Substitutions in a helical minibinder against dihydroneopterin aldolase

The target is 7,8-dihydroneopterin aldolase from a Rhodospirillaceae bacterium: MSTSNHVQNTQRKEKLNIRHVFIRELVLPALIGIHKHEKNGKQNIRVNLDMAVPEASASIKDRLSDVVCYENVVEKIRAIIDAGHINLVETLAENIAESILEDKRILEVKVRIEKLDIITDATSVGIEIIRKRLR

The starting design is a minibinder of 71 residues: NYYRRRIRRAREQLNSFQASVRRLRRLLKSSGGKSRRRRARLSRKLRTYLRYVARAQQILRSLRRARRQNQ

Predicted structure:
């Protein structure tokens, strides 16, 4: 019922609209993994990120400071990866989620990390986590 | 500084993708006796990396052009 949508928006003052800011198929070389051959060089990983952010009326202005900036998010991911070797994809995913949730506007983040090359017969292997801001 | 860092990152990405292409081509050459499903999966993975190579090359060309225009 598209005709009732505007009435719902003006009369449902207590409910927040949710915007999703996402990064899809960000492929980066990373020093990651516990096996000896993984410690000798970077391997390709693929990152998918989805962030749930409440919409506020102030965000209707056309300003970068009013929105979650996916470019800044990508730089945070790069910084975590570039900080040094990480043994587990689980650790990388947790570090990314923790860093992203430092922005108090973000209510929930879903992080998927895939190793593209370590299992030749698989398209990829990896992990996906969902982390929510409590309260 | 901005362009130099982005060009370095694009080059690193391109090198990594090209290494993956070379590895997959070697695996496909040695897989003549392997199952059709395995060869098909390796071929799809190769096509994916070839797309990544093409995009990385395009990005690198664009960054180098933009750097010259802003110097």
């Amino acid at each position: 019922m598209s005709t009732s949508n505007h009435v719902q928006n003006t009369q449902r003052k207590e409910k927040l609209n949710i915007r999703h800011v996402f990064i899809r198929e960000l492929v980066l070389p990373a020093l990651i993994g516990i096996h000896k051959h993984e410690k000798n060089g970077k391997q390709n990983i693929r990152v998918n990120l989805d962030m749930a952010v409440p919409e506020a009326s102030a965000s209707i202005k056309d300003r970068l400071s009013d929105v979650v900036c996916y470019e800044n998010v990508v730089e945070k991911i790069r910084a975590i990866i570039d900080a040094g070797h990480i043994n587990l994809v689980e650790t990388l995913a947790e570090n990314i989620a923790e860093s992203i949730l430092e922005d108090k506007r973000i209510l929930e983040v879903k992080v998927r990390i895939e190793k593209l090359d370590i299992i030749t017969d698989a398209t990829s292997v990896g992990i996906e986590i969902i982390r929510k801001r409590l309260r | 500084n901005y362009y130099r860092r982005r060009i370095r990152r694009a080059r690193e990405q391109l090198n990594s993708f090209q290494a993956s292409v070379r590895r997959l081509r070697r695996l496909l050459k040695s897989s003549g006796g392997k199952s059709r499903r395995r060869r098909a999966r390796l071929s799809r993975k190769l096509r994916t990396y070839l797309r990544y190579v093409a995009r990385a090359q395009q990005i690198l060309r664009s960054l180098r052009r933009a750097r010259r225009q802003n110097q």

The target site runs from a helix bearing E75, R78 and D82, across strand residues V27, L28, P29, N44 and R46, to loops containing E25 and the stretch from L116 to T123. The binder's first helix faces the target's helix and strands, and its second faces the strands and loops. Nothing here was measured: all structures and effects on binding are computational predictions. Every substitution is in the binder, and each mutant is compared with the template, the best design so far.

S20Y is predicted to be harmful. The small serine on the first helix hydrogen bonds to target N44, whereas the tyrosine mutant has no reliable modelled pose. The ring is probably too bulky for this spot.

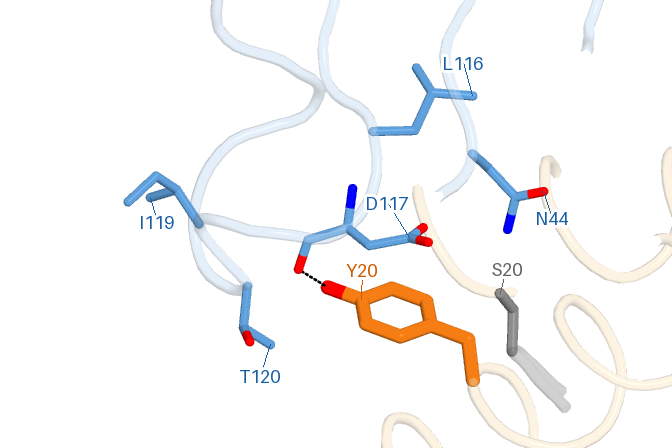
S20Y near target N44, L116, D117, I119 and T120, with the old side chain in gray, the new one in orange and target residues in blue. Only one of the repeated predictions is pictured each time, with dashes for its possible hydrogen bonds; the description keeps to bonds found in a majority of the models.

With R38E and R41M together, predicted affinity hardly moves. On the second helix, E38 gives up arginine's salt bridge to target D121, while M41 still lies against D121 but cannot hydrogen bond to its backbone. Binder R23 picks up a salt bridge to target D117, which may compensate.

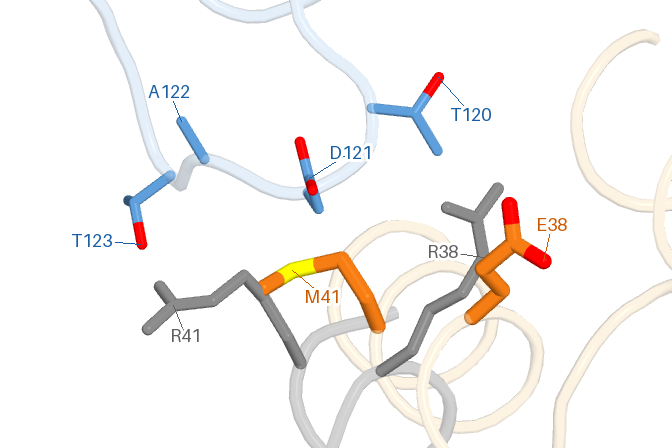
R38E and R41M beside target T120, D121, A122 and T123.

Y49R is expected to reduce affinity. This tyrosine on the second helix hydrogen bonds to target N44 and D117. Arginine could in principle pair with the aspartate, yet the binder's placement becomes uncertain, suggesting that a polar tip cannot stand in for the ring.

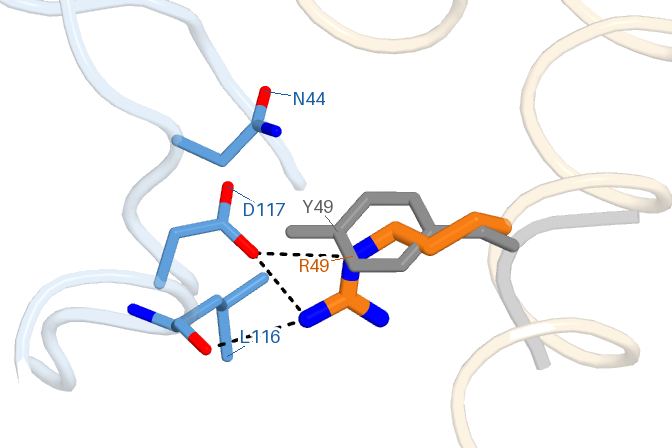
Y49R with target N44, L116 and D117.

R9W is predicted to be helpful, and the mutant becomes the template. Arginine on the first helix forms a salt bridge with target E75 but also sits close to the like charge of target R78. Tryptophan rests against both, presumably covering their aliphatic stems without the repulsion. Binder R5 takes up the E75 salt bridge, and binder Q13 gains contacts with target L28 and R78, though binder K45 loses its bond to the target's I119 backbone.

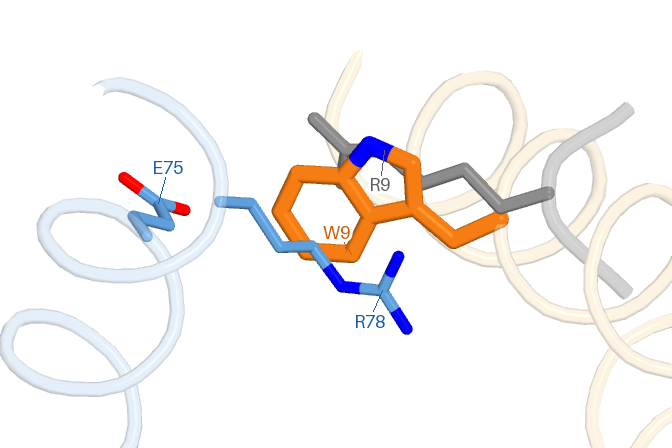
R9W beside target E75 and R78.

When Y2R is combined with F17W, predicted affinity falls sharply and no dependable pose emerges. On the first helix, Y2 only grazes target E71, while F17 sits against target V27 and N44. Crowding by the larger tryptophan is the likelier cause, but the pair does not separate the two effects.

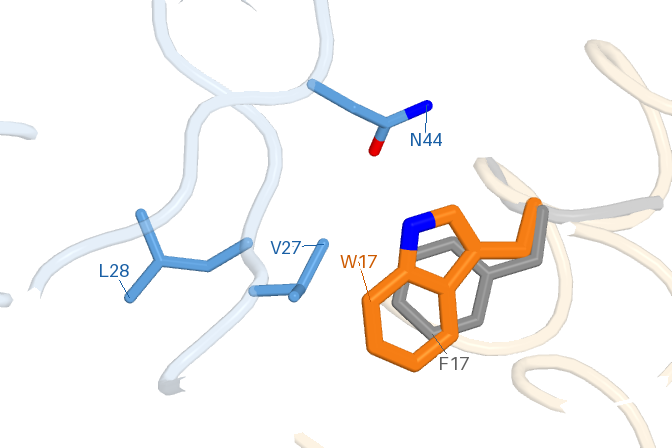
F17W overlaid on the template's pose, with target V27, L28 and N44.

R23E is predicted to be harmless. The first helix loses its salt bridge to target D117, and the glutamate finds no lasting partner. That ion pair apparently contributes little, since even reversing the charge is tolerated.

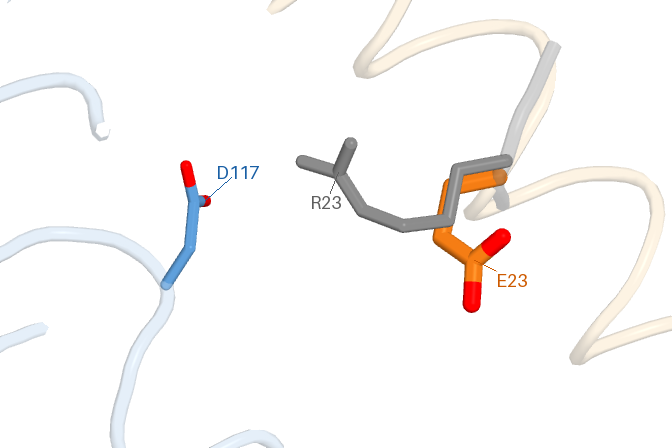
R23E and target D117.

Y49I is expected to reduce affinity greatly. In this template the tyrosine lies against target N44 and D117 as well as hydrogen bonding to them, and with isoleucine the pose is uncertain. A short, branched side chain probably cannot fill the space of a flat ring.

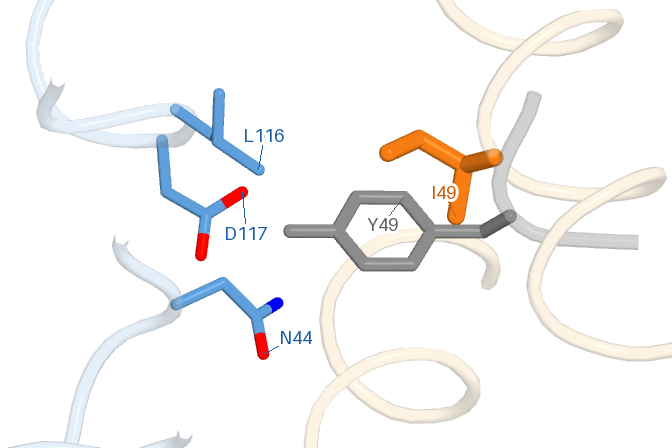
Y49I among target N44, L116 and D117.

Q13D with R38Y is expected to enhance affinity greatly, and both are carried forward. On the first helix, D13 gives up glutamine's hydrogen bond to the target's V27 backbone, stays against L28, and turns a hydrogen bond with R78 into a salt bridge, a natural match for that positive charge. Y38 lies on target T120 and D121, which the arginine only brushed in the preceding template. Binder R8 and W9 also gain polar contacts with target D82, and K45 recovers its bond to I119. This mutant alone cannot apportion the gain.

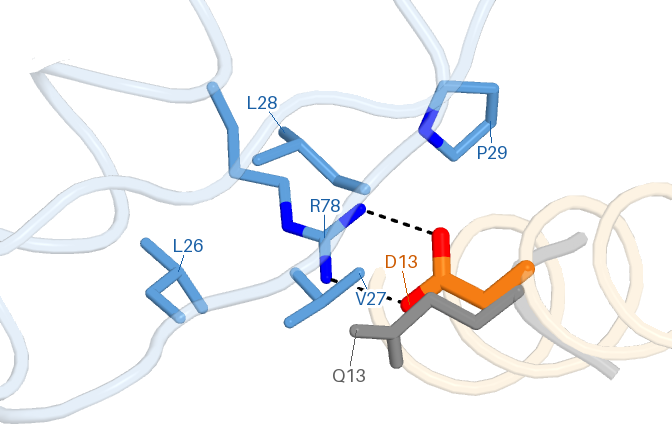
Q13D with target L26, V27, L28, P29 and R78.

Predicted affinity falls steeply with K45Y. From the second helix, the lysine hydrogen bonds to the backbone of target L116, I119, T120 and A122 and leans on T123, as suits an ammonium group among loop carbonyls. Tyrosine instead bonds to the I118 backbone and rests on I119. Binder Y38 and R41 lose contacts with the same loop, so the lysine seems to seat this whole region.

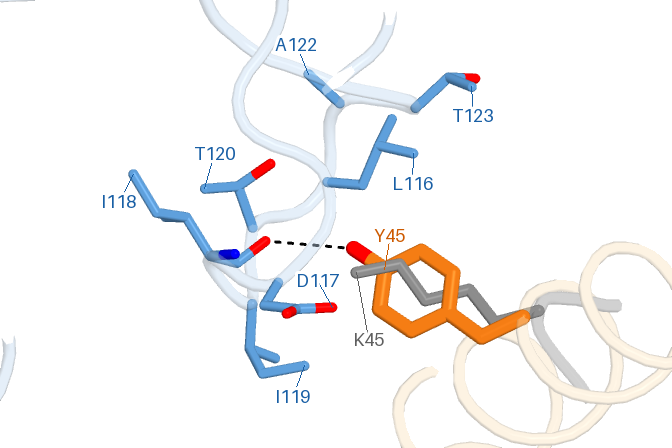
K45Y with target L116, D117, I118, I119, T120, A122 and T123.

The reversion Y38R leaves predicted affinity about level. A salt bridge to target D121 replaces the ring's contact with T120 and D121, and binder K45 loses its bonds to I119 and T120. Since arginine does about as well here, the earlier large gain probably comes mainly from Q13D. The template keeps Y38.

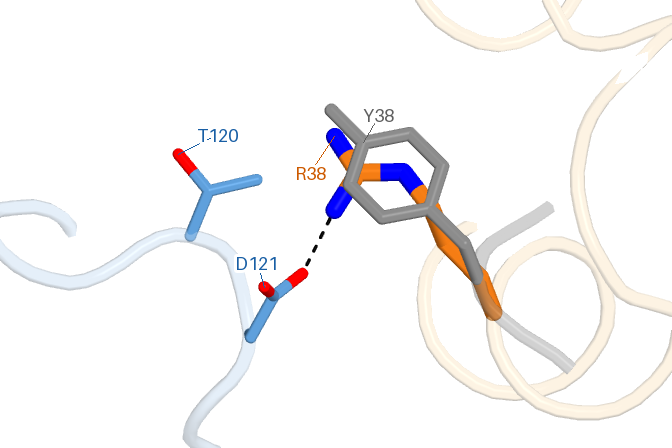
Y38R beside target T120 and D121.

Together, R41K and Y52S are predicted to be very harmful. K41 loses arginine's backbone hydrogen bond and scarcely reaches target D121. Further along the second helix, Y52 covers target V27 and hydrogen bonds to R46, and serine does neither. Binder E12 also ends up near the like charge of target D82. Uncovering V27 is a plausible cause, though neither substitution is tested alone.

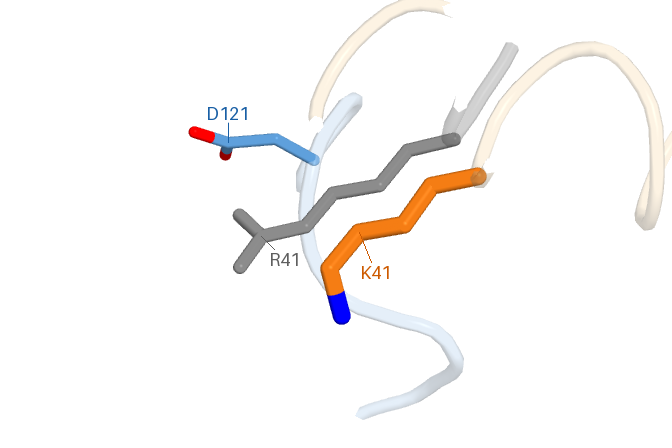
R41K and target D121.

R23H is expected to make little difference to affinity. The arginine is only at the fringe of target D117 in this template, and histidine makes no persistent contact, so there is little to lose. Binder E12 again approaches target D82, without evident cost.

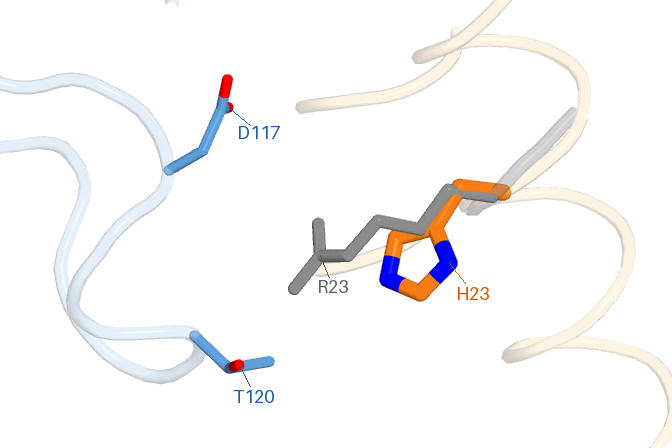
R23H near target D117 and T120.

Y49K is predicted to be strongly harmful. Tyrosine's contacts with target N44 and D117 give way to an unresolved pose. As with arginine, a flexible cation seems a poor replacement for the ring, despite the nearby aspartate.

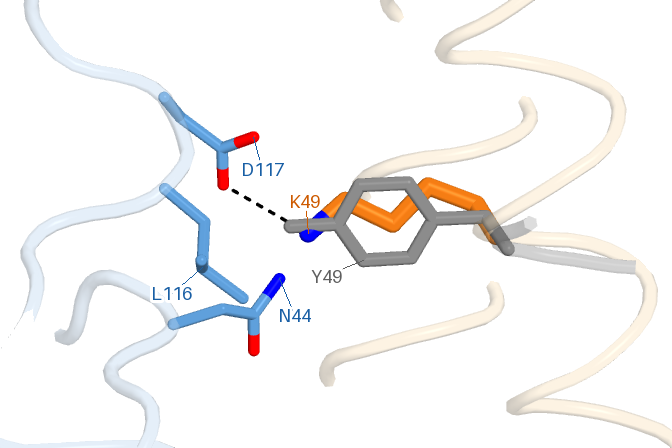
Y49K with target N44, L116 and D117.

For R55G, predicted affinity is essentially unchanged. This arginine on the second helix only skims target E25 and V27, which may be why removing the side chain costs so little, even though glycine generally weakens a helix. Binder E12 once more lies near target D82.

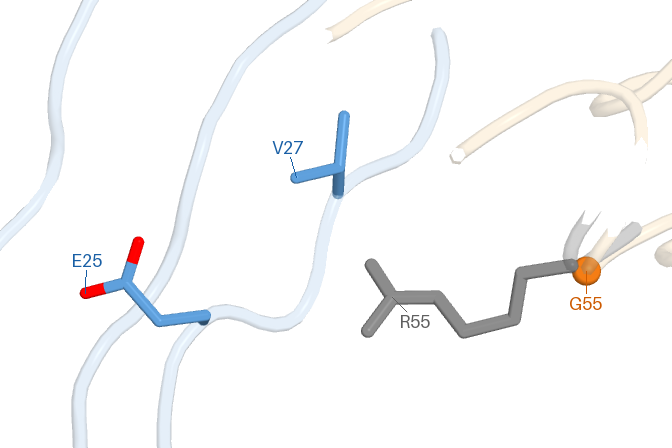
R55G near target E25 and V27.

Y2H paired with Y38F is predicted to be harmless. H2 drops tyrosine's glancing contact with target E71 and E75, and F38 stays on target D121 while leaving T120. Neither tyrosine hydroxyl appears to be needed.

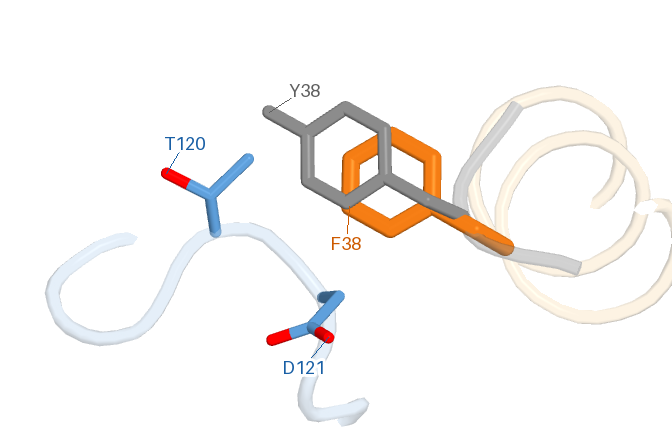
Y38F beside target T120 and D121.

Predicted affinity rises with R41L, and this mutant is the new template. Leucine gives up the hydrogen bond to the target's D121 backbone and nestles against D121 and A122, where a compact nonpolar side chain may fit better. Further along the helix, binder R51 gains a salt bridge to target E25, Y52 a hydrogen bond to it and R55 a bond to its backbone, while K45 loses its bond to L116. The benefit may therefore come partly from a small shift of the helix.

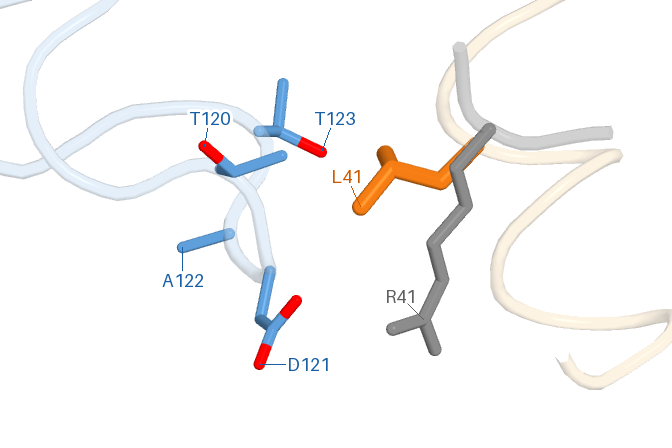
R41L with target T120, D121, A122 and T123.

Y49F has a neutral predicted effect on affinity. Phenylalanine loses the hydrogen bonds to target N44 and D117 but lies against N44 and L116. The backbone of binder S16 gains a hydrogen bond to N44, and binder R23 switches from target D117 to T120. Set beside the arginine, isoleucine and lysine mutants, this suggests that the ring matters more than its hydroxyl.

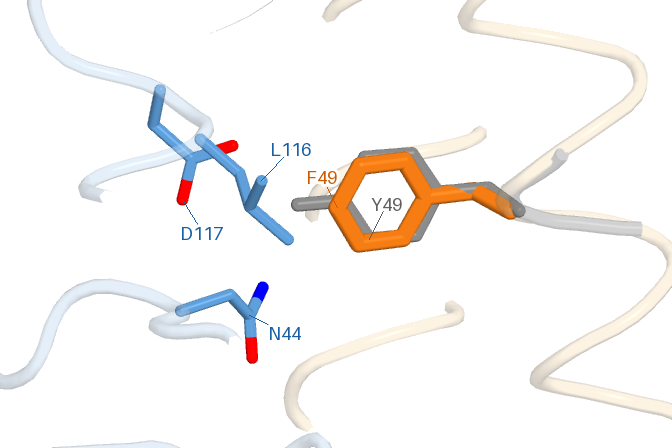
Y49F among target N44, L116 and D117.

E12P with F17E is expected to reduce affinity severely, and the binder has no trustworthy pose. E12 makes only marginal contact with target P29 and K42, but proline there could kink the first helix. Glutamate at 17 puts a charge where a ring covered target V27 and N44. Either could account for the loss.

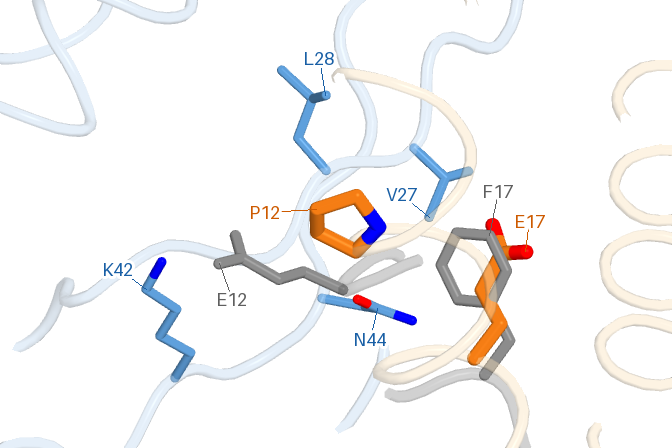
E12P and F17E with target V27, L28, K42 and N44.

The best design overall carries R9W, Q13D, R38Y and R41L. Its modelled interface is well defined, and its predicted affinity is far above that of the start: NYYRRRIRWAREDLNSFQASVRRLRRLLKSSGGKSRRYRALLSRKLRTYLRYVARAQQILRSLRRARRQNQ

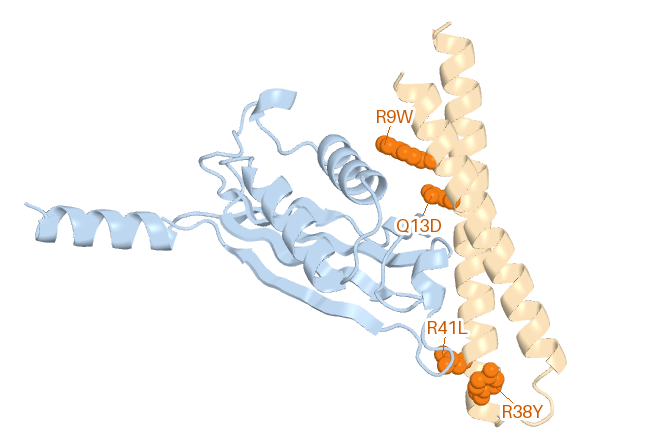
The final complex, with the target in pale blue, the binder in pale orange and the side chains that differ from the start as orange spheres.

On the binder's first helix, the predictions favor tryptophan at 9 over target E75 and R78, with nearby arginines pairing with E75, and aspartate at 13 to meet R78. Small polar residues at 16 and 20 hydrogen bond to target N44. On the second helix they favor leucine at 41 against target D121 and A122, lysine at 45 to engage the loop backbone, and tyrosine or phenylalanine at 49 against N44. F17 and Y52, which cover target V27, look worth keeping, although that evidence comes only from paired substitutions.

Binder positions 23 and 38 tolerate varied side chains, as did 55 before it gained its bond to target E25. The predictions argue against bulk at 20, tyrosine at 45 and nonaromatic residues at 49, and less certainly against a larger or charged residue at 17, a small one at 52 and proline within the first helix. Although the site is rich in acidic residues, a positive charge facing one is not reliably favored over a side chain that fits the surface.